An antibody Fv against a methionine–tRNA ligase

The binder covers a patch of strand and loop on a methionine–tRNA ligase from the Patescibacteria group, where hydrophobic side chains lie among charged ones and exposed backbone. The sequence shown may be a single domain of the enzyme. All structures and outcomes here are computed predictions, untested by experiment.

Target: MTIKQKPNVSYDDFLKLDLRVGTIVSADDLENSNKLIKMIVDDGGDKRQIIAGIKKQYKVEDLVGKQVVFIANLEPREIAGLVSNGMILASHTGDDLPVVLIPERAVPDGSQIS

Starting Fv: VH: EVQLQQSGPELVQPGASVKISCKTSGYTFTDDYMHWVKQSHGKSLEWIGGIDPEDGEASYKQSFKDKATLTVDKSSSTAYMELNSLTSEDSAVYYCATGLFGYWGQGTLVTVSA VL: DILLTQSPAILSVSPGERVSFSCRASQSLSGYFHWFQQRINGSPRLLIEYVNKLRSGIPSRFSGSGSGTDFTLTINSVESEDIADYYCQQFLDIVKTFGSGTKLEIK

Computed backbone of the complex, before any changes:
Amino acid sequence: MTIKQKPNVSYDDFLKLDLRVGTIVSADDLENSNKLIKMIVDDGGDKRQIIAGIKKQYKVEDLVGKQVVFIANLEPREIAGLVSNGMILASHTGDDLPVVLIPERAVPDGSQIS
Amino acid sequence: EVQLQQSGPELVQPGASVKISCKTSGYTFTDDYMHWVKQSHGKSLEWIGGIDPEDGEASYKQSFKDKATLTVDKSSSTAYMELNSLTSEDSAVYYCATGLFGYWGQGTLVTVSA
Amino acid sequence: DILLTQSPAILSVSPGERVSFSCRASQSLSGYFHWFQQRINGSPRLLIEYVNKLRSGIPSRFSGSGSGTDFTLTINSVESEDIADYYCQQFLDIVKTFGSGTKLEIK
């Protein structure tokens, strides 16, 4: 399916996004969810809890140690009653099945993305 | 502006049920968690439960699992709480609140007459 | 459930005085902690999020501090509009809990 291009944004608007690389240092299944995984992401300075709907694509053991691309300055949300601080970036494979974005090779945690 | 508008006061008999509504505006209803809180005599605040409007999954404080049922209607951006088998101990003001408790409804007084 | 103990139950002060509200948790909260204000006939209003982050629109005379299990809300110069009940809250777990509240009175 072809997705229409969103309206243009200014370069200044893009610069507002704090996109970084972080390492998933822990991951836990949520008992009452068939889609959500709770993760702690370390960006070299802070560890933060992120909740994501990737359980159908990933097992917790496949996530720990993985570097991911995430947005650090998204407003916190409650997901399944737990705080989520940021969002791991993922693609969808056409059936709305997310695939996480990772750096092509290892980089320092906290590396900025532009 | 974010607004949570609750249904009006209820005077009910013991053993009856009541359904309180919380109509939202000023944000995307399915993007934020919804909490319900009881306040007896205007002093104690007690969390009843919460619901994720995206999938309708609810969590409850154990003492309210047999008392309260939380639902949502996405098409009207409205959350509901039904209280069953009412007793005088259920007389209170009941609030809805957004995720992370950033915004609150005006409260609904429920009075259970002996 | 995580127990929150607020003290004192009532604070009675004169306008312009500094006042502090105490809240103690039964376990460490890792910063998942809020303060609320509730004026008479009003709904609770989020004052301070995450221990010490002042909510937009809240006067700078309000501040929060603490860590672990001990938390403090401070008003550095009380004004008459600050007459209210003040509640602490933890949201570390799925089950949320509140303190019993502290009533602020102005002499």
């Amino acid at each position: 399916m072809t997705i229409k291009q969103k309206p243009n944004v200014s370069y200044d608007d893009f610069l507002k996004l704090d996109l970084r690389v972080g390492t998933i240092v822990s991951a836990d299944d949520l008992e009452n969810s068939n889609k959500l995984i709770k993760m702690i992401v370390d960006d070299g300075g802070d560890k933060r809890q992120i909740i994501a709907g990737i359980k159908k694509q990933y097992k917790v053991e496949d996530l720990v140690g993985k570097q991911v691309v995430f947005i650090a300055n998204l407003e916190p949300r409650e997901i399944a009653g737990l705080v989520s601080n940021g969002m791991i970036l993922a693609s969808h494979t056409g059936d709305d099945l997310p695939v996480v974005l990772i750096p092509e090779r290892a980089v320092p945690d906290g590396s900025q993305i532009s | 502006e974010v607004q949570l508008q609750q249904s009006g006061p209820e005077l009910v008999q013991p053993g009856a049920s009541v359904k309180i509504s919380c109509k939202t505006s000023g944000y995307t209803f399915t993007d934020d968690y919804m909490h319900w809180v009881k306040q007896s005599h205007g002093k104690s605040l007690e969390w009843i439960g919460g619901i994720d409007p995206e999938d309708g999954e609810a969590s409850y404080k154990q003492s309210f699992k047999d008392k309260a049922t939380l639902t949502v209607d996405k098409s009207s951006s409205t959350a509901y709480m039904e209280l069953n088998s009412l007793t005088s101990e259920d007389s209170a003001v009941y609030y809805c609140a957004t995720g992370l408790f950033g915004y609150w409804g005006q409260g609904t007084l429920v009075t259970v007459s002996a | 459930d995580i127990l929150l103990t607020q003290s004192p139950a009532i604070l009675s002060v004169s306008p312009g005085e500094r006042v502090s509200f105490s809240c103690r948790a039964s376990q460490s909260l890792s910063g998942y902690f809020h303060w609320f204000q509730q004026r008479i006939n009003g709904s609770p209003r989020l004052l301070i999020e995450y221990v010490n982050k002042l909510r937009s629109g809240i006067p700078s005379r309000f501040s929060g501090s603490g860590s672990g299990t001990d938390f403090t809300l401070t008003i550095n110069s009380v004004e008459s509009e600050d007459i209210a009940d003040y509640y602490c809250q933890q949201f570390l777990d799925i089950v949320k809990t509140f303190g019993s509240g502290t009533k602020l009175e102005i002499k």

Binder residues are marked HC (heavy chain) or LC (light chain), and unmarked residues belong to the target. Numbering is sequential along each chain. Initially, HC Tyr33, HC His35, HC Leu100 and LC Lys96 surround Glu78, while LC Tyr32, LC Phe91 and LC Ile94 cover Leu82 and Val83. Each candidate is made from the incumbent, the best design so far, and compared with it.

1. HC G99D and LC Y50K/F91L replace a glycine that grazes Glu78, a tyrosine skirting Pro76, Val83 and Asn85, and a phenylalanine resting on Val83. Together they likely disfavor complex formation strongly. The model cannot place this candidate reliably. An acid beside Glu78 and a charge beside hydrophobic Val83 are both plausible liabilities.

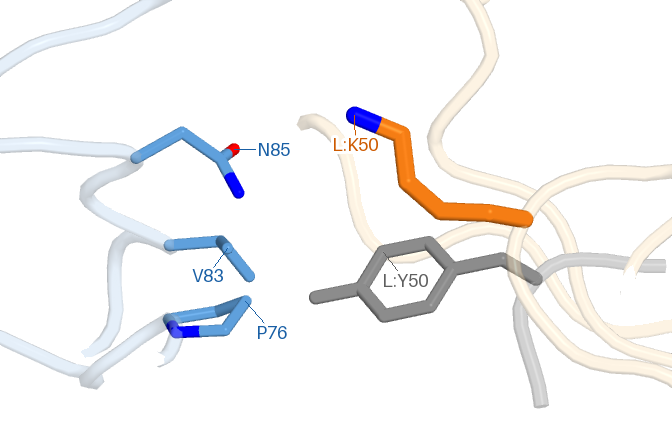
LC Y50K near Pro76, Val83 and Asn85, with the old side chain gray, the new one orange and target residues blue. Throughout, dashed lines are the polar contacts of just the one model drawn; the text counts only contacts that most of the models share.

2. LC Y32F/L92M/K96T alters a tyrosine lying on Val83, a leucine brushing Leu82, and the lysine that salt-bridges Glu78 and hydrogen-bonds to the Gly81 backbone. With these included, the binder is predicted to fall far short of the incumbent. No dependable pose emerges. Threonine is short and neutral, so losing the lysine's interactions may contribute.

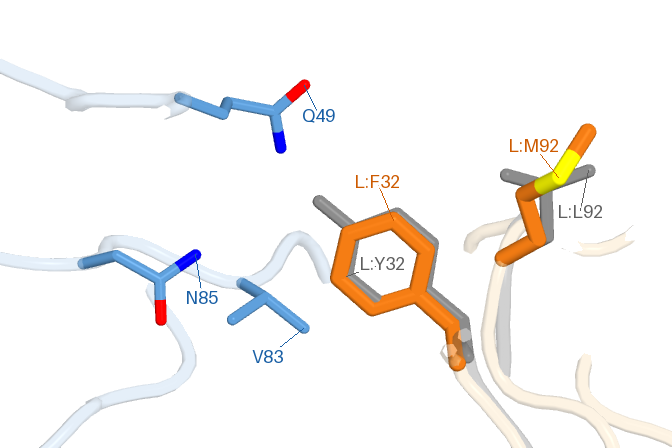
LC Y32F/L92M, laid onto the earlier design's pose, with Gln49, Val83 and Asn85.

3. HC D52E/L100R accompanies LC Y32H/Y50H. The aspartate only skims Ala80, the leucine contacts Pro76 and Glu78 and bonds to the latter through its own backbone, and both tyrosines border Val83. The model expects binding to fall steeply and leaves the geometry uncertain. Making three side chains more polar around Pro76 and Val83 probably sacrifices hydrophobic burial.

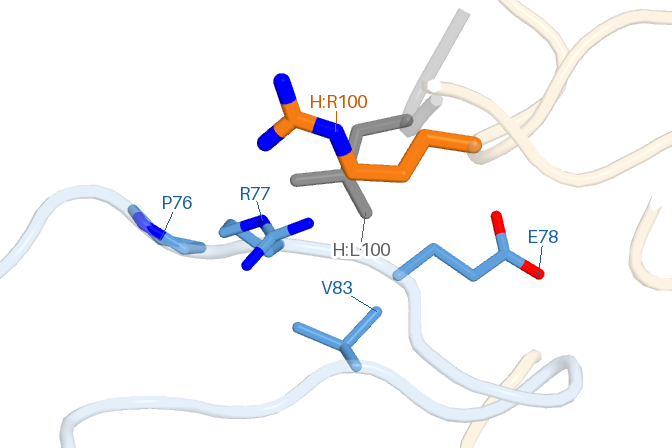
HC L100R beside Pro76, Arg77, Glu78 and Val83.

4. HC G99N/L100Y and LC F91P change the two CDR-H3 residues next to Glu78 and the ring on Val83. When they are introduced, the predicted complex is much weaker. Again the pose is unresolved. Larger side chains may crowd CDR-H3, and proline may distort CDR-L3.

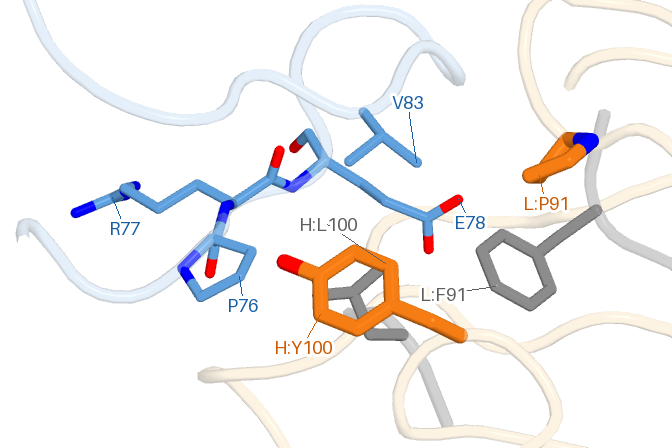
HC L100Y and LC F91P with Pro76, Arg77, Glu78 and Val83.

5. HC D55Y replaces a CDR-H2 aspartate with no steady contact, and LC Y50F removes the hydroxyl from the ring skirting Pro76, Val83 and Asn85. With both applied, binding is presumably enhanced, and this candidate becomes the incumbent. LC Phe50 settles against Pro76 and Val83, HC Tyr55 reaches Lys35, and HC Glu57 gains hydrogen bonds to Ser33 and the Asn34 backbone. Better nonpolar contact is a likely reason, though neither mutation is tested alone.

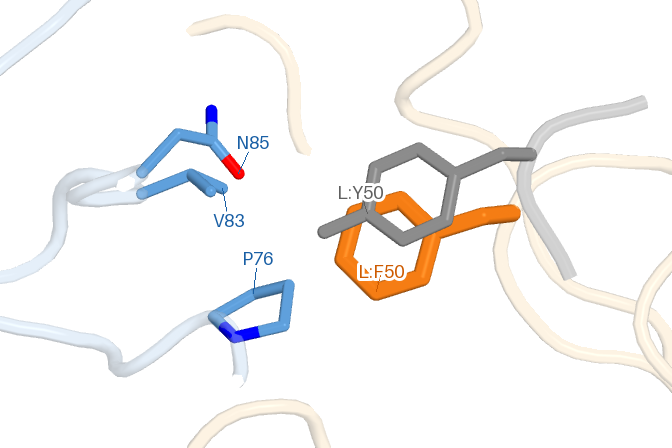
LC Y50F with Pro76, Val83 and Asn85.

6. HC E57K and LC S30G/F91I exchange the glutamate bonded to Ser33 and Asn34, a serine without a steady partner, and the ring on Val83. Relative to the incumbent, they make the modelled interaction weaker. HC Lys57 merely touches Asn32, HC Tyr55 leaves Lys35, and HC Leu100 trades Arg77 for Val83. LC Gly30 makes no contact, and LC Ile91 retains Val83. Charge reversal near Lys35, with its lost hydrogen bonds, may explain the decline.

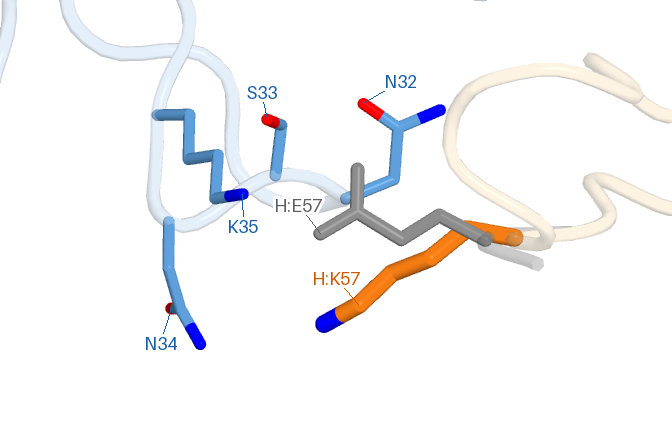
HC E57K beside Asn32, Ser33, Asn34 and Lys35.

7. LC S30F/I94R replaces that unengaged serine and the isoleucine against Leu82. The pair likely disfavors complex formation. LC Arg94 hydrogen-bonds to the Ala80 backbone, but LC Phe30 finds no partner and HC Glu57 loses Ser33 and Asn34. The new bond apparently fails to repay these losses and the departure from Leu82.

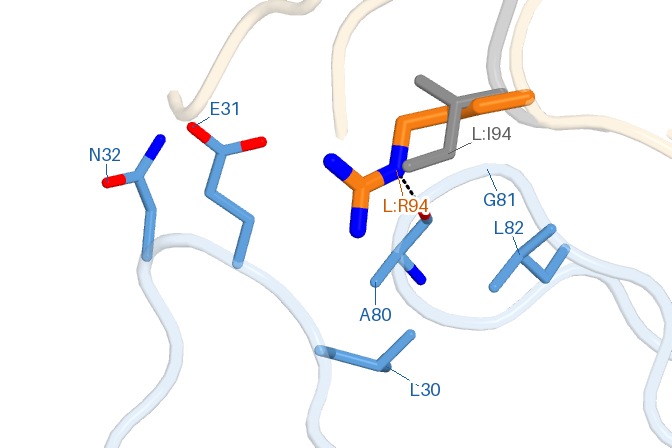
LC I94R with Ala80, Gly81, Leu82 and the nearby Leu30 to Asn32.

8. HC L100I and LC I94R alter the leucine now spanning Pro76, Arg77 and Glu78 and the isoleucine on Leu82. With both included, the binder is expected to underperform the incumbent. HC Ile100 preserves the leucine's contacts, while LC Arg94 bonds to the Ala80 backbone and touches Gly81 and Leu82. HC Glu57 again disengages, which may be the cost.

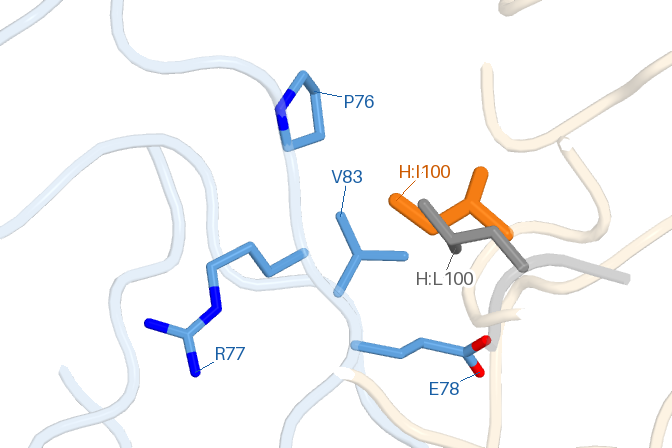
HC L100I against Pro76, Arg77, Glu78 and Val83.

9. HC L100I joins LC S30F/I94R, replacing the leucine along Pro76 to Glu78, the unengaged serine and the isoleucine on Leu82. For this trio the model expects binding to rise, and all three are carried forward. LC Phe30 now meets Ile40 and Lys47, and LC Tyr32 bonds to the Gln49 backbone. LC Arg94 and HC Tyr33 bond to the backbones of Ala80 and Gly81, respectively. HC Ile100 gains Val83 but gives up Arg77 and its backbone bond to Glu78, while CDR-H2 loses contact with Lys35 and a bond to Ser33. Since both preceding pairs fare worse, the mutations appear to cooperate, perhaps by shifting the Fv toward the strand bearing Gln49.

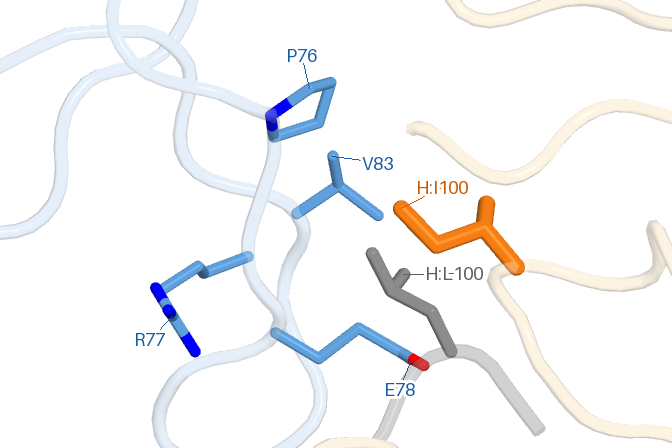
HC L100I with Pro76, Arg77, Glu78 and Val83.

10. HC I100V and LC F30A/Y32G shrink three side chains. The isoleucine touches Pro76, Glu78 and Val83, and the phenylalanine touches Ile40 and Lys47. The tyrosine lies across Arg48, Gln49, Val83 and Asn85, bonding to Asn85 and the Gln49 backbone. The resulting complex is predicted to be far weaker. LC Ala30 keeps both partners, but HC Val100 loses Glu78, LC Gly32 touches nothing steadily, and LC Lys53 approaches the like-charged Arg48. Removing the tyrosine is probably the heaviest loss, despite new contacts from LC Phe50 to Val83 and Asn85.

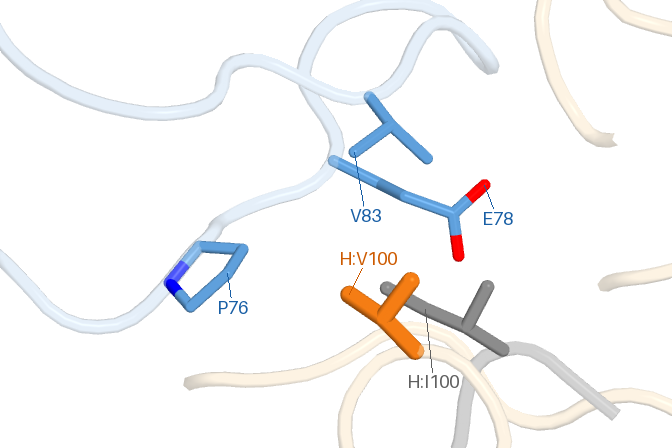
HC I100V with Pro76, Glu78 and Val83.

11. HC I100V and LC F91H/R94Y replace the isoleucine on Pro76, Glu78 and Val83, the ring on Val83, and the arginine bonded to Ala80. With these applied, binding is presumably much reduced. LC His91 gains a hydrogen bond to Glu78, but HC Val100 keeps only Val83 and LC Tyr94 reaches only Leu82. Bonds to Ala80, Gly81 and, from LC Leu92, Gln49 disappear. One new polar contact seems poor compensation.

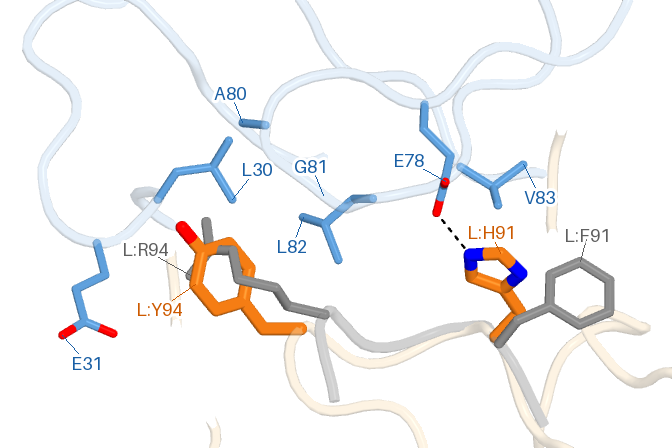
LC R94Y/F91H with Glu78, Ala80, Gly81, Leu82 and Val83.

12. HC D32E and LC F30V/F33L/F91I change two residues without steady target contact, HC Asp32 and LC Phe33, plus the rings facing Ile40 and Lys47 (LC Phe30) and Val83 (LC Phe91). They make the computed interaction stronger, giving a new incumbent. LC Val30 and LC Ile91 keep those partners, HC Ile100 adds Arg77, and LC Phe50 adds Val83. HC Glu32 and LC Leu33 stay clear of the target. Smaller hydrophobes may allow closer seating, but no single mutation earns the credit, and LC F91I also appears in the weaker candidate 6.

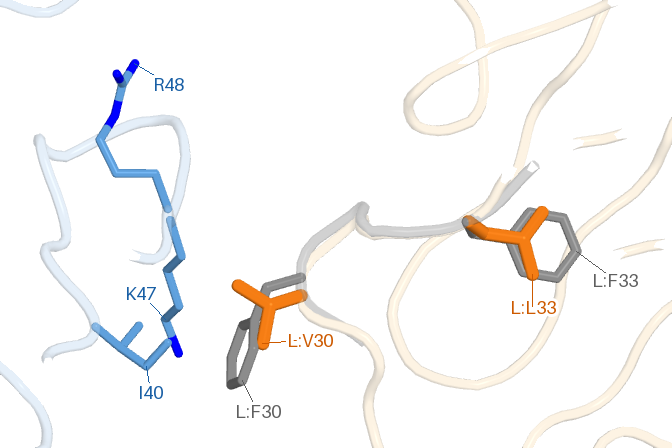
LC F30V/F33L near Ile40, Lys47 and Arg48.

13. HC Y33H/I100L and LC Y32I/K96I replace the tyrosine bonded to the Ala80 and Gly81 backbones, the isoleucine spanning Pro76 to Glu78 and Val83, the tyrosine bonded to Gln49 and Asn85, and the lysine bonded to Gly81. The set likely disfavors complex formation severely. No trustworthy arrangement is found, plausibly because three hydrogen-bonding anchors change at once.

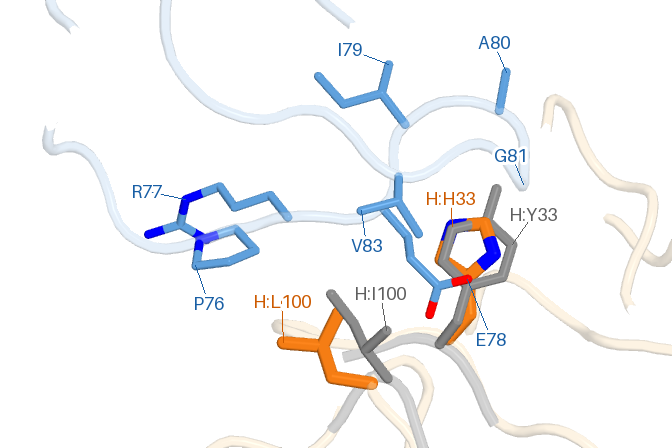
HC I100L/Y33H, laid onto the earlier design's pose, with Pro76 through Gly81 and Val83.

14. LC Y32K/F50V/L92K alters the tyrosine across Arg48, Gln49, Val83 and Asn85, the phenylalanine on Pro76, Val83 and Asn85, and the leucine whose backbone bonds to Gln49. Carrying these, the binder is predicted to trail the incumbent badly. Its placement is uncertain. Two rings are lost, and the added lysines may be repelled by Lys47 and Arg48.

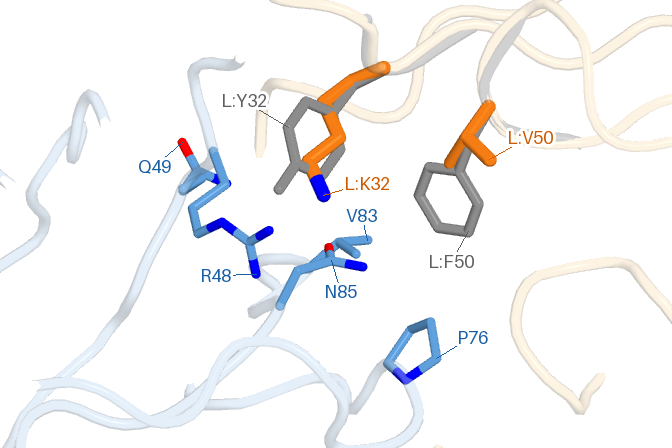
LC Y32K/F50V, laid onto the earlier design's pose, with Arg48, Gln49, Pro76, Val83 and Asn85.

15. HC Y33Q and LC F50Y/I91S/R94I change the tyrosine and arginine that grip the backbone around Ala80, and two hydrophobes covering Val83. The model expects binding to fall sharply. HC Gln33 touches only Glu78, and LC Ile94 only Leu82. LC Tyr50 bonds to Asn85 but leaves Val83, which LC Ser91 scarcely reaches, and HC Ile100 loses Arg77. Losing backbone bonds while uncovering Val83 probably explains the drop.

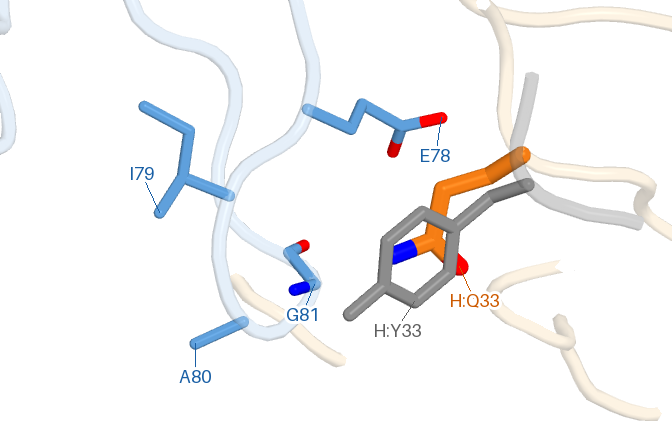
HC Y33Q with Glu78, Ile79, Ala80 and Gly81.

16. HC I100L and LC F50Y/R94A revisit the isoleucine and phenylalanine that share Pro76 and Val83, and the arginine bonded to Ala80. When they are introduced, the modelled complex is weaker. HC Leu100 drops Arg77, LC Ala94 touches just Leu82, and LC Tyr50 abandons Pro76 and Val83 while bonding to Asn85. As in candidate 15, the hydroxyl seems to draw the ring away from Val83.

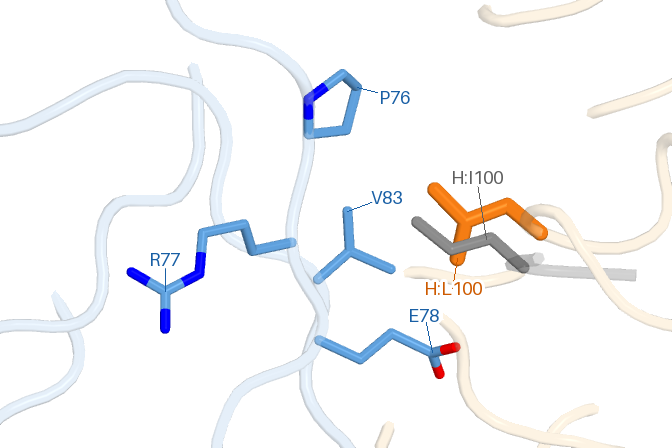
HC I100L with Pro76, Arg77, Glu78 and Val83.

17. HC I100Y and LC L92Y put rings in place of the isoleucine spanning Pro76 to Glu78 and Val83 and the leucine whose backbone bonds to Gln49. With both applied, binding is presumably greatly reduced. HC Tyr100 bonds to the Pro76 backbone and keeps Arg77 but loses Glu78 and Val83. LC Tyr92 touches Gln49 without the bond. The rings may be too bulky for these sites.

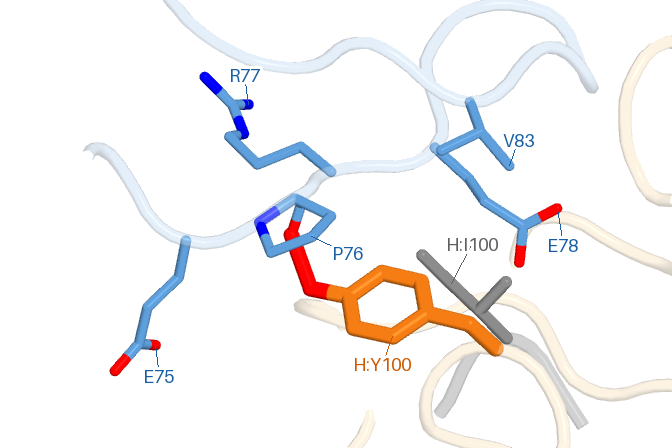
HC I100Y with Glu75, Pro76, Arg77, Glu78 and Val83.

Candidate 12 is the best overall, with a confidently modelled interface and far better predicted binding than the start. It carries HC D32E/D55Y/L100I and LC S30V/F33L/Y50F/F91I/I94R.

Final Fv: VH: EVQLQQSGPELVQPGASVKISCKTSGYTFTDEYMHWVKQSHGKSLEWIGGIDPEYGEASYKQSFKDKATLTVDKSSSTAYMELNSLTSEDSAVYYCATGIFGYWGQGTLVTVSA VL: DILLTQSPAILSVSPGERVSFSCRASQSLVGYLHWFQQRINGSPRLLIEFVNKLRSGIPSRFSGSGSGTDFTLTINSVESEDIADYYCQQILDRVKTFGSGTKLEIK

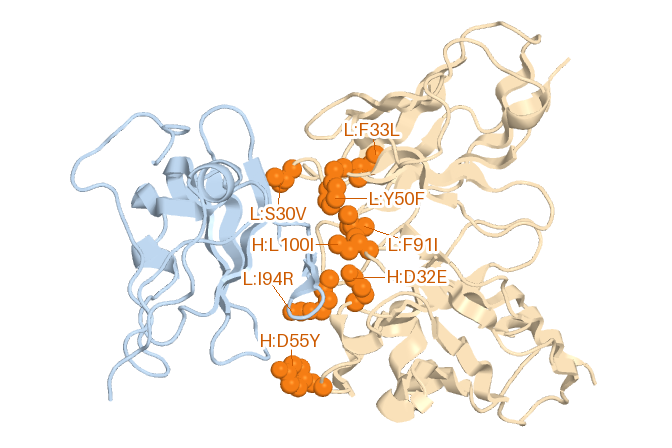
The final complex, with the target pale blue, the binder pale orange and side chains that differ from the start as orange spheres.

The predictions favor a hydrophobic cover over Pro76 and Val83, supplied by isoleucine at HC 100, phenylalanine at LC 50 and a hydrophobe such as isoleucine at LC 91. Hydrogen bonds surround this core. HC His35 engages Glu78, while HC Tyr33, LC Arg94 and LC Lys96 hold the backbone of Ala80 and Gly81. LC Tyr32 links Gln49 to Asn85, the LC Leu92 backbone also bonds to Gln49, and valine at LC 30 suffices against Ile40 and Lys47.

The predictions disfavor candidates with valine, tyrosine or arginine at HC 100, a side chain at HC 99, polar residues at LC 91, added positive charge near Arg48, or replacement of HC Tyr33, LC Tyr32 or LC Lys96. These preferences come from grouped mutations and depend on context: arginine at LC 94 appears in an improved candidate only once HC 100 and LC 30 change with it.